The target was an Arabidopsis alpha/beta-hydrolase superfamily protein.

Target sequence: MAASGSRNNRADEPGFVVQPKGEHRVIIVWLHDKDERSSDSLQFVEQLNLKNVKWICPSLVFPDSFIKGVGGLGMGAAVALHFATSCALNHYTINPRVVVGISGWLSNSGSLKRSIESASHGAPARAASQSIFITHGICDSVPHPCDCGEEAVLSLREAGFRDVKFTPFARFGPTTHENNRNVMVKSWLEEKLQLDVTIP

Starting nanobody, numbered sequentially along the chain: QVQLAETGGGLVQPGGARTLSCAASESISSNFLFGWYRQAPGKPRELVAEIFRRVTNTYGDSLKGRFTISRDNAANTVNLQMNNLAPEDTALYYCNAILFTRDSETEYWGQGTQVTVSS

Modelled complex:
Amino acid sequence: MAASGSRNNRADEPGFVVQPKGEHRVIIVWLHDKDERSSDSLQFVEQLNLKNVKWICPSLVFPDSFIKGVGGLGMGAAVALHFATSCALNHYTINPRVVVGISGWLSNSGSLKRSIESASHGAPARAASQSIFITHGICDSVPHPCDCGEEAVLSLREAGFRDVKFTPFARFGPTTHENNRNVMVKSWLEEKLQLDVTIP
Amino acid sequence: QVQLAETGGGLVQPGGARTLSCAASESISSNFLFGWYRQAPGKPRELVAEIFRRVTNTYGDSLKGRFTISRDNAANTVNLQMNNLAPEDTALYYCNAILFTRDSETEYWGQGTQVTVSS
């Protein structure tokens, strides 16, 4: 019984806003895992050290017309992916440009293609306009094994999400702990949002 | 220790097709990420395509639709189908594999196979 009370004791932890380094160009919302807090999201986004990005690390997710990206880890990734597909289905007025899912899943994977086909005429175009990066730990076995990330990618592509990337990662490694995963996410965001990159 | 051996290179005319094959010295497990890279003279090595289990990625807008990576677990090979080849596709093509474990990412490279597109 004590475990449920501990979250309530920390329920007043505010969301965090990380101001952009350099010119502000995009807003990205980063969602933490179910057993984490907004401060864990803050730690993650600061390790990426991206320029031009205003980060919002909420305790709750609120739709906002200025949001260009959404991402998260674990349950936060599942919420981000669900939100992205809901945006494509026109359940919200916004549609993210970029979506990042680390070790997440897609709860509506079995019905997504049919839902897009039966939704408003704009749904295929909204799906096709999103860029999605899914990455998953290769040795994750519970609660959500790497197969969940693979299934999410295949379901999204089948439903008409035309820009979906998947890469596995090792959870621990001699080169650095989470380094390869974070480097991949950082580089992908820099490319898709044209951050920091000077075109010669 | 995994050893990778590329075959299928050679001279091809513009508009032609070619399949590169990468044979692995050990049985291919589901924990390998395989890739094909290429390096044209005087240019950096670039990732062309990769496959992890059933999921593929192809890089470069000019390559999408022309280049397809696949794996054949029975033959223990990873293949790159290249269609509608042009002189700019001339390069040394490398097979790459990354074995993921709980603790590590171990990378292996082949010696490469030359593809030359001329008219």
């Amino acid at each position: 019984m004590a475990a449920s009370g501990s979250r309530n004791n920390r329920a007043d932890e505010p969301g965090f806003v990380v101001q952009p380094k350099g010119e502000h160009r995009v807003i990205i919302v980063w969602l933490h895992d179910k057993d984490e807090r907004s401060s864990d999201s803050l730690q993650f986004v600061e390790q990426l050290n991206l320029k031009n990005v205003k980060w919002i690390c909420p305790s709750l997710v609120f739709p906002d017309s200025f949001i260009k990206g959404v991402g998260g880890l674990g349950m936060g990734a599942a919420v981000a992916l669900h939100f992205a597909t809901s945006c494509a289905l026109n359940h919200y007025t916004i549609n993210p440009r970029v979506v990042v899912g680390i070790s997440g899943w897609l709860s509506n994977s079995g019905s997504l293609k049919r839902s897009i086909e039966s939704a408003s005429h704009g749904a295929p175009a909204r799906a096709a306009s999103q860029s999605i990066f899914i990455t998953h730990g290769i040795c994750d076995s519970v609660p959500h094994p790497c197969d969940c990330g693979e299934e999410a990618v295949l379901s999204l592509r089948e439903a008409g999400f035309r820009d979906v990337k998947f890469t596995p990662f090792a959870r621990f490694g001699p080169t650095t702990h989470e380094n390869n995963r974070n480097v991949m996410v950082k580089s992908w965001l820099e490319e898709k949002l044209q951050l920091d990159v000077t075109i010669p | 220790q995994v050893q990778l051996a590329e075959t299928g290179g050679g001279l091809v005319q513009p508009g032609g097709a070619r399949t590169l094959s990468c044979a692995a010295s050990e049985s291919i497990s589901s924990n390998f990420l395989f890739g094909w890279y290429r390096q044209a003279p005087g240019k950096p090595r670039e990732l062309v395509a990769e496959i992890f289990r059933r999921v593929t990625n192809t890089y470069g807008d000019s390559l999408k639709g022309r280049f397809t990576i696949s794996r054949d677990n029975a033959a223990n090979t990873v293949n790159l189908q290249m269609n509608n080849l042009a002189p700019e596709d001339t390069a040394l093509y490398y097979c790459n594999a990354i074995l993921f474990t709980r603790d590590s990412e171990t990378e292996y490279w082949g010696q490469g196979t030359q593809v030359t597109v001329s008219s």

All structures were computer-generated, and effects on binding were predicted from them rather than measured.

## Step 1: Val55Ile

Binder Val55, in CDR2, rested against target Glu150, Leu154 and Phe166. When Val55Ile was introduced, predicted binding improved, and the variant became the working design.

Ile55 contacted target Glu150, Val153 and Phe166, its extra carbon probably filling this largely hydrophobic patch better. The gain came although binder Asn57 lost a hydrogen bond to the target Phe166 backbone and binder Phe100 lost contact with target Ala170.

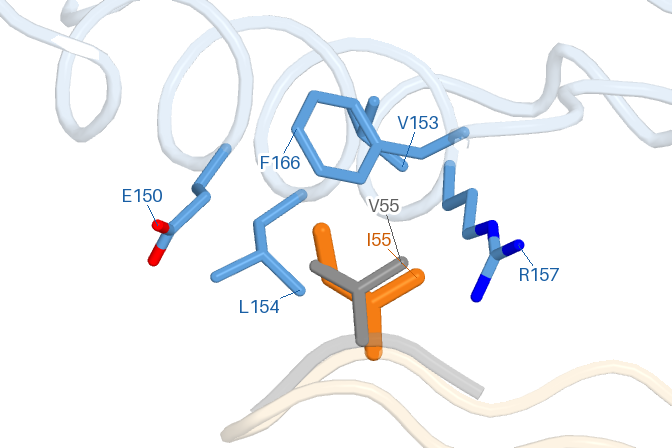
Val55Ile, with the old side chain in gray, the new one in orange, and target Glu150, Val153, Leu154, Arg157 and Phe166 in blue. Each close-up shows one of several predicted models, with close polar atoms joined by dashes; the text goes by what most predictions agree on, which may be fewer bonds.

## Step 2: Arg102Glu

Binder Arg102, in CDR3, lay against target Cys139 and Phe172 and shared a backbone hydrogen bond with the latter. The computed verdict on Arg102Glu was little change in binding, and it was not kept.

Glu102 preserved those contacts and added a backbone bond to target Arg171, while binder Glu50 gained a salt bridge to target Lys165. Reliance on main-chain bonds may explain why the charge reversal was tolerated.

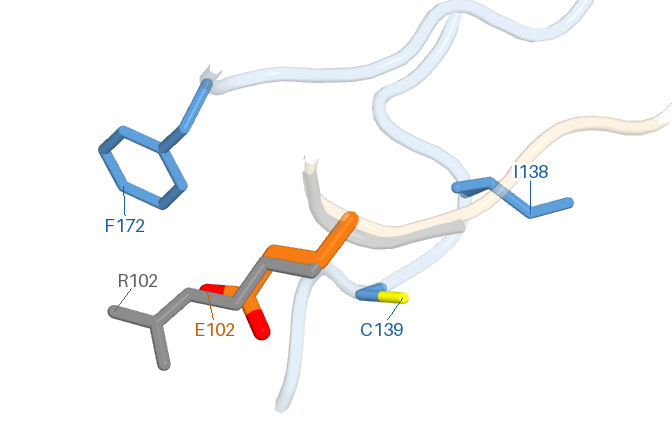
Arg102Glu beside target Ile138, Cys139 and Phe172.

## Step 3: Ser30Asp, Thr56Ile, Thr58Asp, Phe100Tyr

Binder Ser30 and Thr58 had no stable target contacts, Thr56 bonded through its backbone to target Arg157, and Phe100 covered target Ile138, Pro168 and Phe169. The combination was flagged as probably binding more tightly and became the working design.

Ile56 and Tyr100 kept their predecessors' contacts, and neither aspartate engaged the target. Binder Asn57 regained its bond to target Phe166 and met Lys165. Its altered neighbors may have repositioned it, but no single mutation could be credited.

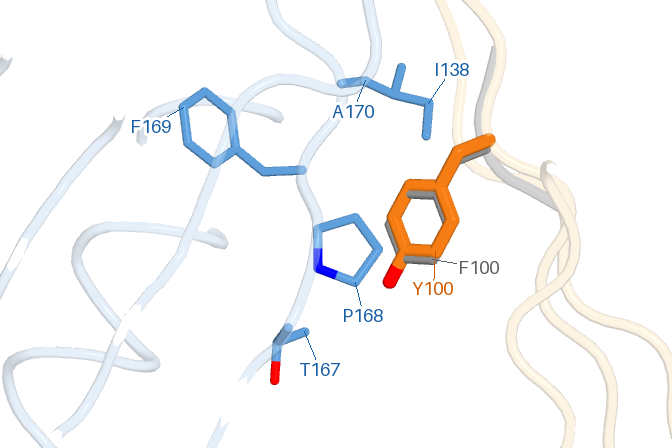
Phe100Tyr among target Ile138, Pro168, Phe169 and Ala170.

## Step 4: Arg53Tyr

Binder Arg53, in CDR2, formed salt bridges with target Asp147 and Glu150. Given Arg53Tyr, the binder was expected to bind worse, and the mutation was dropped.

Tyr53 leaned on target His144 and Glu150, but a neutral ring probably could not replace charge pairing at this acidic patch. Elsewhere, binder Arg102 traded target Cys139 for a salt bridge to Asp140, and binder Asp103 lost its bond to target His177.

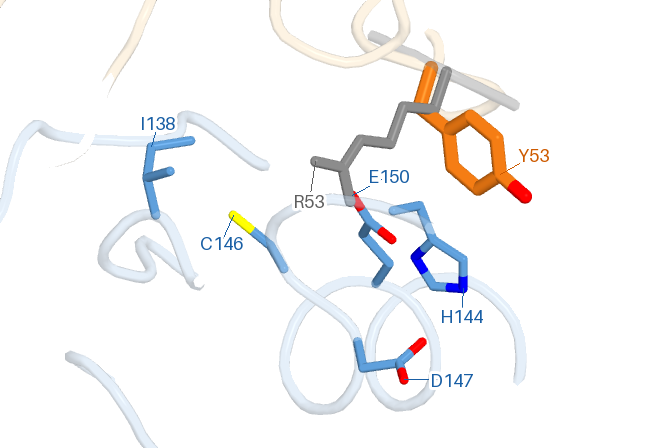
Arg53Tyr near target His144, Asp147 and Glu150.

## Step 5: Ile56Thr, Asp58Thr, Leu99Arg, Tyr100Gly

Binder Ile56 made a backbone bond to target Arg157, and Tyr100 covered target Ile138, Pro168 and Phe169; binder Asp58 and Leu99 had no lasting contacts. With these mutations, the complex was predicted to form far less readily, so the working design stood.

Gly100 only grazed target Ile138 and Cys139, and the other new residues made no stable contact. The binder shifted, and its Asn57 lost hold of target Arg157 and Lys165. Removing the ring at position 100 was a plausible cause, though not isolated.

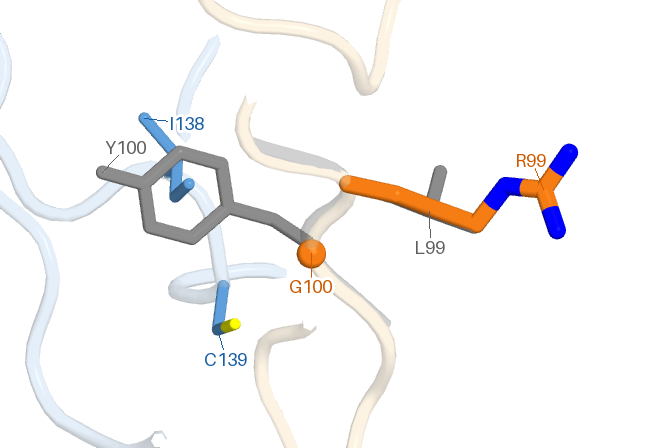
Tyr100Gly and Leu99Arg with target Ile138 and Cys139, the old binder superimposed on the new pose.

## Step 6: Arg53Asp, Ile55Tyr, Tyr100Leu, Glu105Thr

Binder Arg53 paired with target Asp147 and Glu150, Ile55 and Tyr100 occupied their hydrophobic patches, and Glu105 bonded to the target Ala170 backbone. Modeling suggested that the mutations greatly loosened binding, and they were discarded.

No reliable binding geometry emerged. Asp53 may have been repelled by the acidic patch, and Tyr55 may have been too bulky.

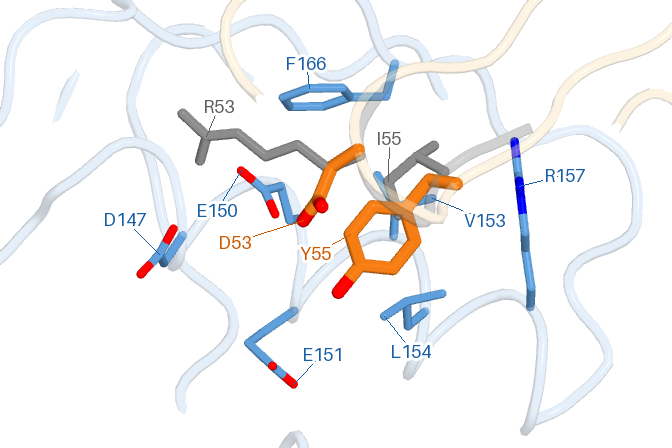
Ile55Tyr and Arg53Asp, superimposed on the earlier pose, near target Asp147, Glu150, Val153 and Phe166.

## Step 7: Arg54Lys, Asn57Val, Arg102Leu, Glu105Leu

Binder Arg54 paired with target Glu151, and Asn57 bonded to target Arg157 and Phe166. Binder Arg102 contacted target Cys139 and Phe172, and Glu105 met target Ala170 and His177. When the mutations were introduced, predicted binding declined sharply, and none was kept.

Lys54 touched target Leu154, Val57 merely brushed target Phe166, Leu102 retained only target Cys139, and Leu105 disengaged. Binder Arg53 also lost its bridge to target Asp147. The combined loss of polar interactions probably mattered, since valine and leucine side chains cannot form hydrogen bonds.

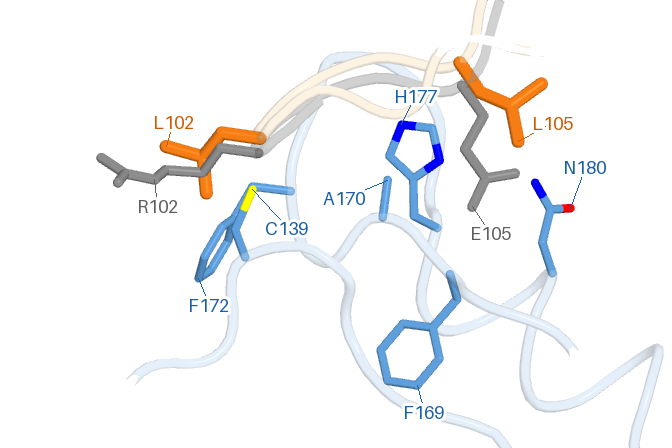
Arg102Leu and Glu105Leu with target Cys139, Ala170, Phe172, His177 and Asn180.

## Step 8: Ile55Val, Ile56Thr, Tyr100Gly, Asp103Ser

Binder Ile55 and Ile56 lay along the target helix from Glu150 to Arg157, and Tyr100 covered the target Pro168 patch. Binder Asp103 touched target Phe172 and bonded through its backbone to target His177. The computed verdict was much weaker binding, leaving the working design unchanged.

Val55 and Thr56 made their original contacts, but Gly100 and Ser103 scarcely reached the target. The binder shifted as in step 5, again implicating glycine at position 100 without isolating it.

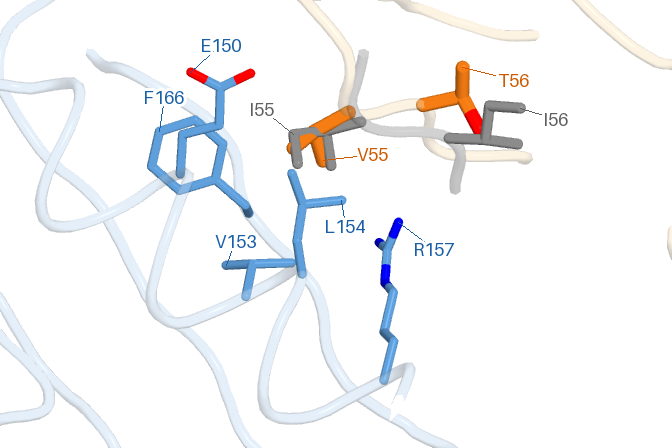
Ile55Val and Ile56Thr beside target Glu150, Val153, Leu154, Arg157 and Phe166.

## Step 9: Arg102Glu

Binder Arg102 still contacted target Cys139 and Phe172 in the working design from step 3. Here Arg102Glu was flagged as probably indistinguishable in binding and was not adopted.

Glu102 again kept that packing and made backbone bonds to target Arg171 and Phe172, suggesting that charge mattered little at this position.

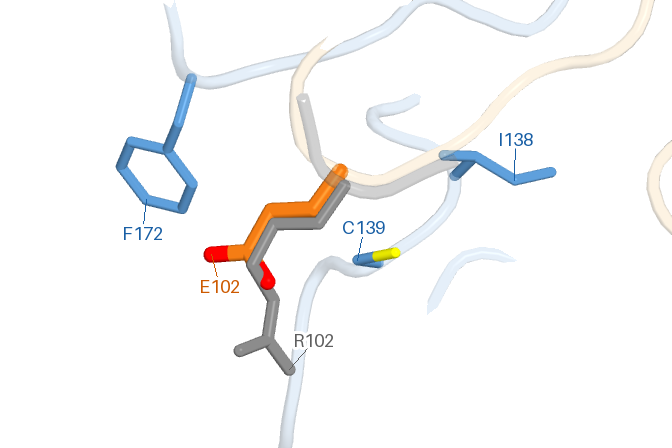
Arg102Glu with target Ile138, Cys139 and Phe172.

## Step 10: Phe52Leu, Asn57Trp, Tyr100Met, Asp103Phe

Binder Phe52 sat against target Ile138, Phe166 and Pro168, a surface partly shared with binder Tyr100. Binder Asn57 linked target Arg157 and Phe166, while Asp103 met target Phe172 and His177. Given these mutations, the binder was expected to bind far worse, and they were rejected.

The variant could not be placed with confidence. Losing the rings at positions 52 and 100, or forcing tryptophan into a small polar site, could have been responsible.

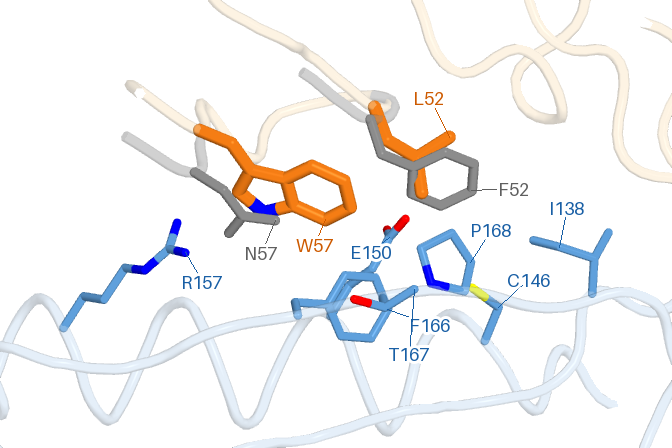
Asn57Trp and Phe52Leu with target Ile138, Arg157, Phe166 and Pro168.

## Step 11: Ile28Leu

Binder Ile28, in CDR1, had no persistent target contact. After Ile28Leu, the complex was predicted to form about as readily, and isoleucine was retained.

Leu28 also stayed off the target, consistent with a conservative exchange outside the interface.

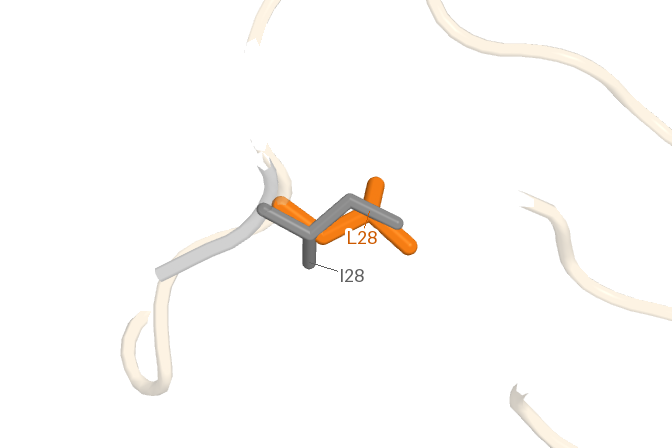
Ile28Leu, with no target residue near enough to draw.

## Step 12: Ile55Trp, Asn57Glu, Tyr100Phe, Thr101Glu

Binder Ile55 and Asn57 both contacted target Phe166 and the nearby helix, Tyr100 covered the target Pro168 patch, and Thr101 skimmed target Ile138 and Ala170. Modeling suggested that the mutations loosened binding severely, and they were not kept.

No dependable complex was available to interpret. Because Phe100 had been accommodated earlier, suspicion fell on the other mutations, particularly the larger side chains at positions 55 and 57.

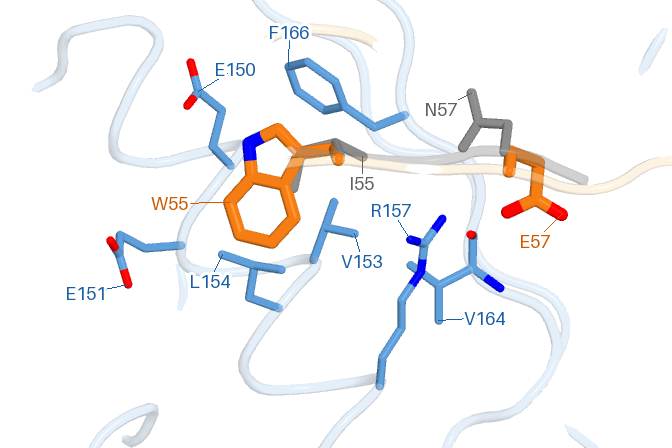
Ile55Trp and Asn57Glu, superimposed on the earlier pose, near target Glu150, Val153, Arg157 and Phe166.

## Step 13: Tyr59Gly, Tyr100Val, Thr101Arg, Ser104Ala

Binder Tyr100 covered target Ile138, Pro168 and Phe169. The others made glancing contacts: Tyr59 with target Lys165, Thr101 with target Ile138 and Ala170, and Ser104 with target Ala170 and His177. When the mutations were introduced, predicted binding declined, and the working design stood.

Val100 kept the tyrosine's partners and added target Ala170, Gly59 lost contact, and Arg101 and Ala104 remained peripheral. The decline may have reflected binder Asn57 releasing target Lys165, and binder Asp103 and Glu105 releasing target His177.

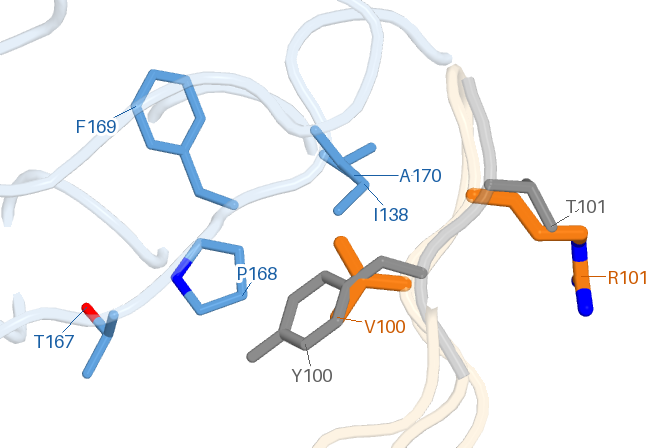
Tyr100Val and Thr101Arg among target Ile138, Pro168, Phe169 and Ala170.

## Step 14: Arg54His, Asn57Asp, Tyr100Val, Asp103His

Binder Arg54 paired with target Glu151, Asn57 bonded to target Arg157 and Phe166, Tyr100 covered the target Pro168 patch, and Asp103 met target Phe172 and His177. The computed verdict was greatly worsened binding, and the variant was dropped.

His54 lost the salt bridge, and His103 lost the bond to target His177. However, Val100 still occupied its patch, and Asp57 kept its partners, now forming a salt bridge with target Arg157. With further salt bridges appearing elsewhere, the contacts did not explain so large a decline.

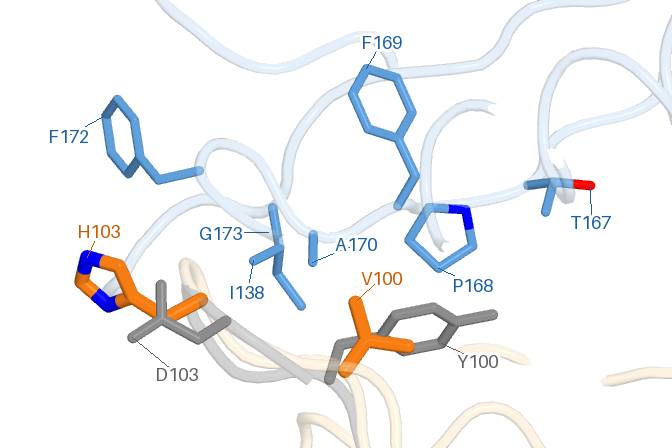
Tyr100Val and Asp103His with target Ile138, Pro168, Phe169 and Phe172.

## Step 15: Arg53Pro, Asn57Ser, Arg102Gly, Asp103Tyr

Binder Arg53 and Asn57 supplied polar links to target Asp147, Glu150, Arg157 and Phe166, while binder Arg102 and Asp103 both touched target Phe172. The combination was flagged as probably binding far more loosely and was discarded.

Its position on the target was uncertain. Proline removed the positive charge facing the acidic patch, and proline and glycine may have disturbed their respective loops.

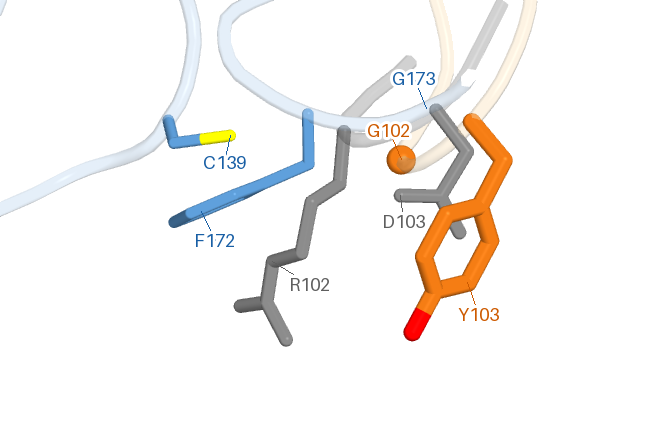
Arg102Gly and Asp103Tyr, superimposed on the earlier pose, near target Cys139, Phe172 and Gly173.

## Step 16: Thr101Ser

Binder Thr101 lightly touched target Ile138 and Ala170. Given Thr101Ser, the binder was expected to bind much as before, and threonine was retained.

Ser101 brushed the same residues and target Cys139, suggesting that the lost methyl group contributed little.

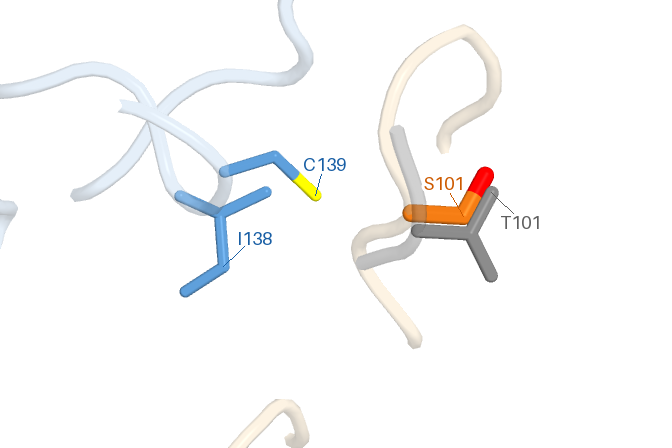
Thr101Ser beside target Ile138 and Cys139.

## Step 17: Phe34Val, Glu50Thr, Arg102Glu, Glu107Ser

Binder Phe34 and Glu107 had no stable target contacts, Glu50 skimmed target Lys165, Phe166 and Thr167, and Arg102 lay against target Cys139 and Phe172. With these mutations, the complex was predicted to form more readily, and the variant became the working design.

Glu102 again added a backbone bond to target Arg171, while Val34, Thr50 and Ser107 made no lasting contact. Arg102Glu alone had made little difference, so the gain probably involved the other mutations or their combination. The contacts did not reveal how.

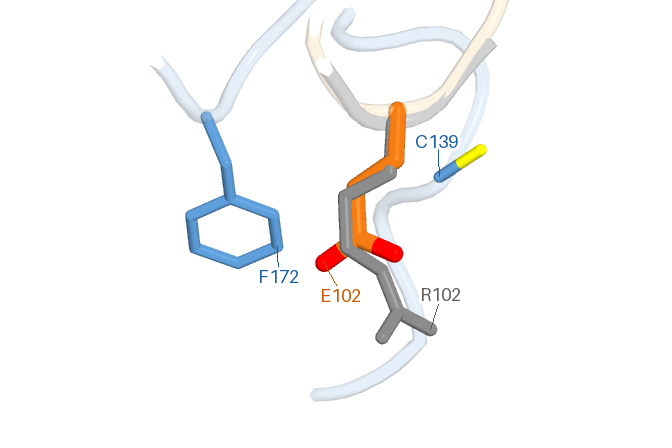
Arg102Glu against target Cys139 and Phe172.

## Step 18: Asn57Gly

Binder Asn57 hydrogen-bonded to target Arg157 and the Phe166 backbone and rested on target Lys165. The modeled complex suggested that Asn57Gly loosened binding, and it was not kept.

Gly57 held none of these contacts, and binder Glu105 lost a hydrogen bond to target Asn180. The asparagine amide probably helped tie CDR2 to both a helix and a strand of the target.

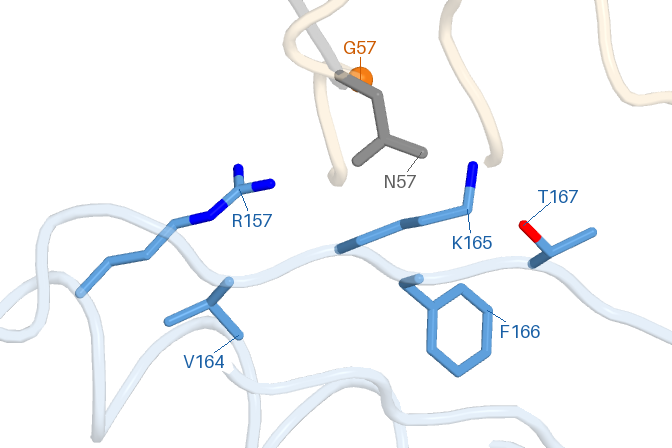
Asn57Gly near target Arg157, Lys165 and Phe166.

## Final design and predicted preferences

The best design came from step 17 and was predicted to bind far better than the start, with a moderately confident interface. It carried Ser30Asp, Phe34Val, Glu50Thr, Val55Ile, Thr56Ile, Thr58Asp, Phe100Tyr, Arg102Glu and Glu107Ser.

Final sequence: QVQLAETGGGLVQPGGARTLSCAASESISDNFLVGWYRQAPGKPRELVATIFRRIINDYGDSLKGRFTISRDNAANTVNLQMNNLAPEDTALYYCNAILYTEDSETSYWGQGTQVTVSS

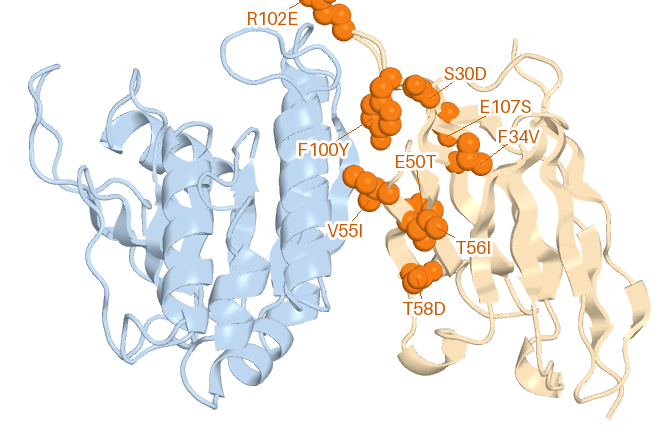
The final complex, with the target in pale blue, the binder in pale orange and side chains differing from the start as orange spheres.

CDR2 and CDR3 carried most of the modeled interface, and single mutations gave the clearest evidence in CDR2. The predictions favored a positive arginine at binder position 53 facing target Asp147 and Glu150, a medium-sized aliphatic isoleucine at 55 against target Val153 and Phe166, and a hydrogen-bonding asparagine at 57 between target Arg157 and Phe166.

Less directly, they favored aromatic rings at binder positions 52 and 100 over target Ile138 and Pro168, aspartate at 103 near target His177, and glutamate at 105 bonding to target Ala170 and Asn180. Binder position 102 bonded through its backbone and accepted either charge, while 28 and 101 tolerated conservative exchanges.

The predictions disfavored removing the charge at binder position 53 or the side chain at 57. Glycine at 100 and bulky aromatics at 55 or 57 also appeared worth avoiding, although each was tested only alongside other mutations.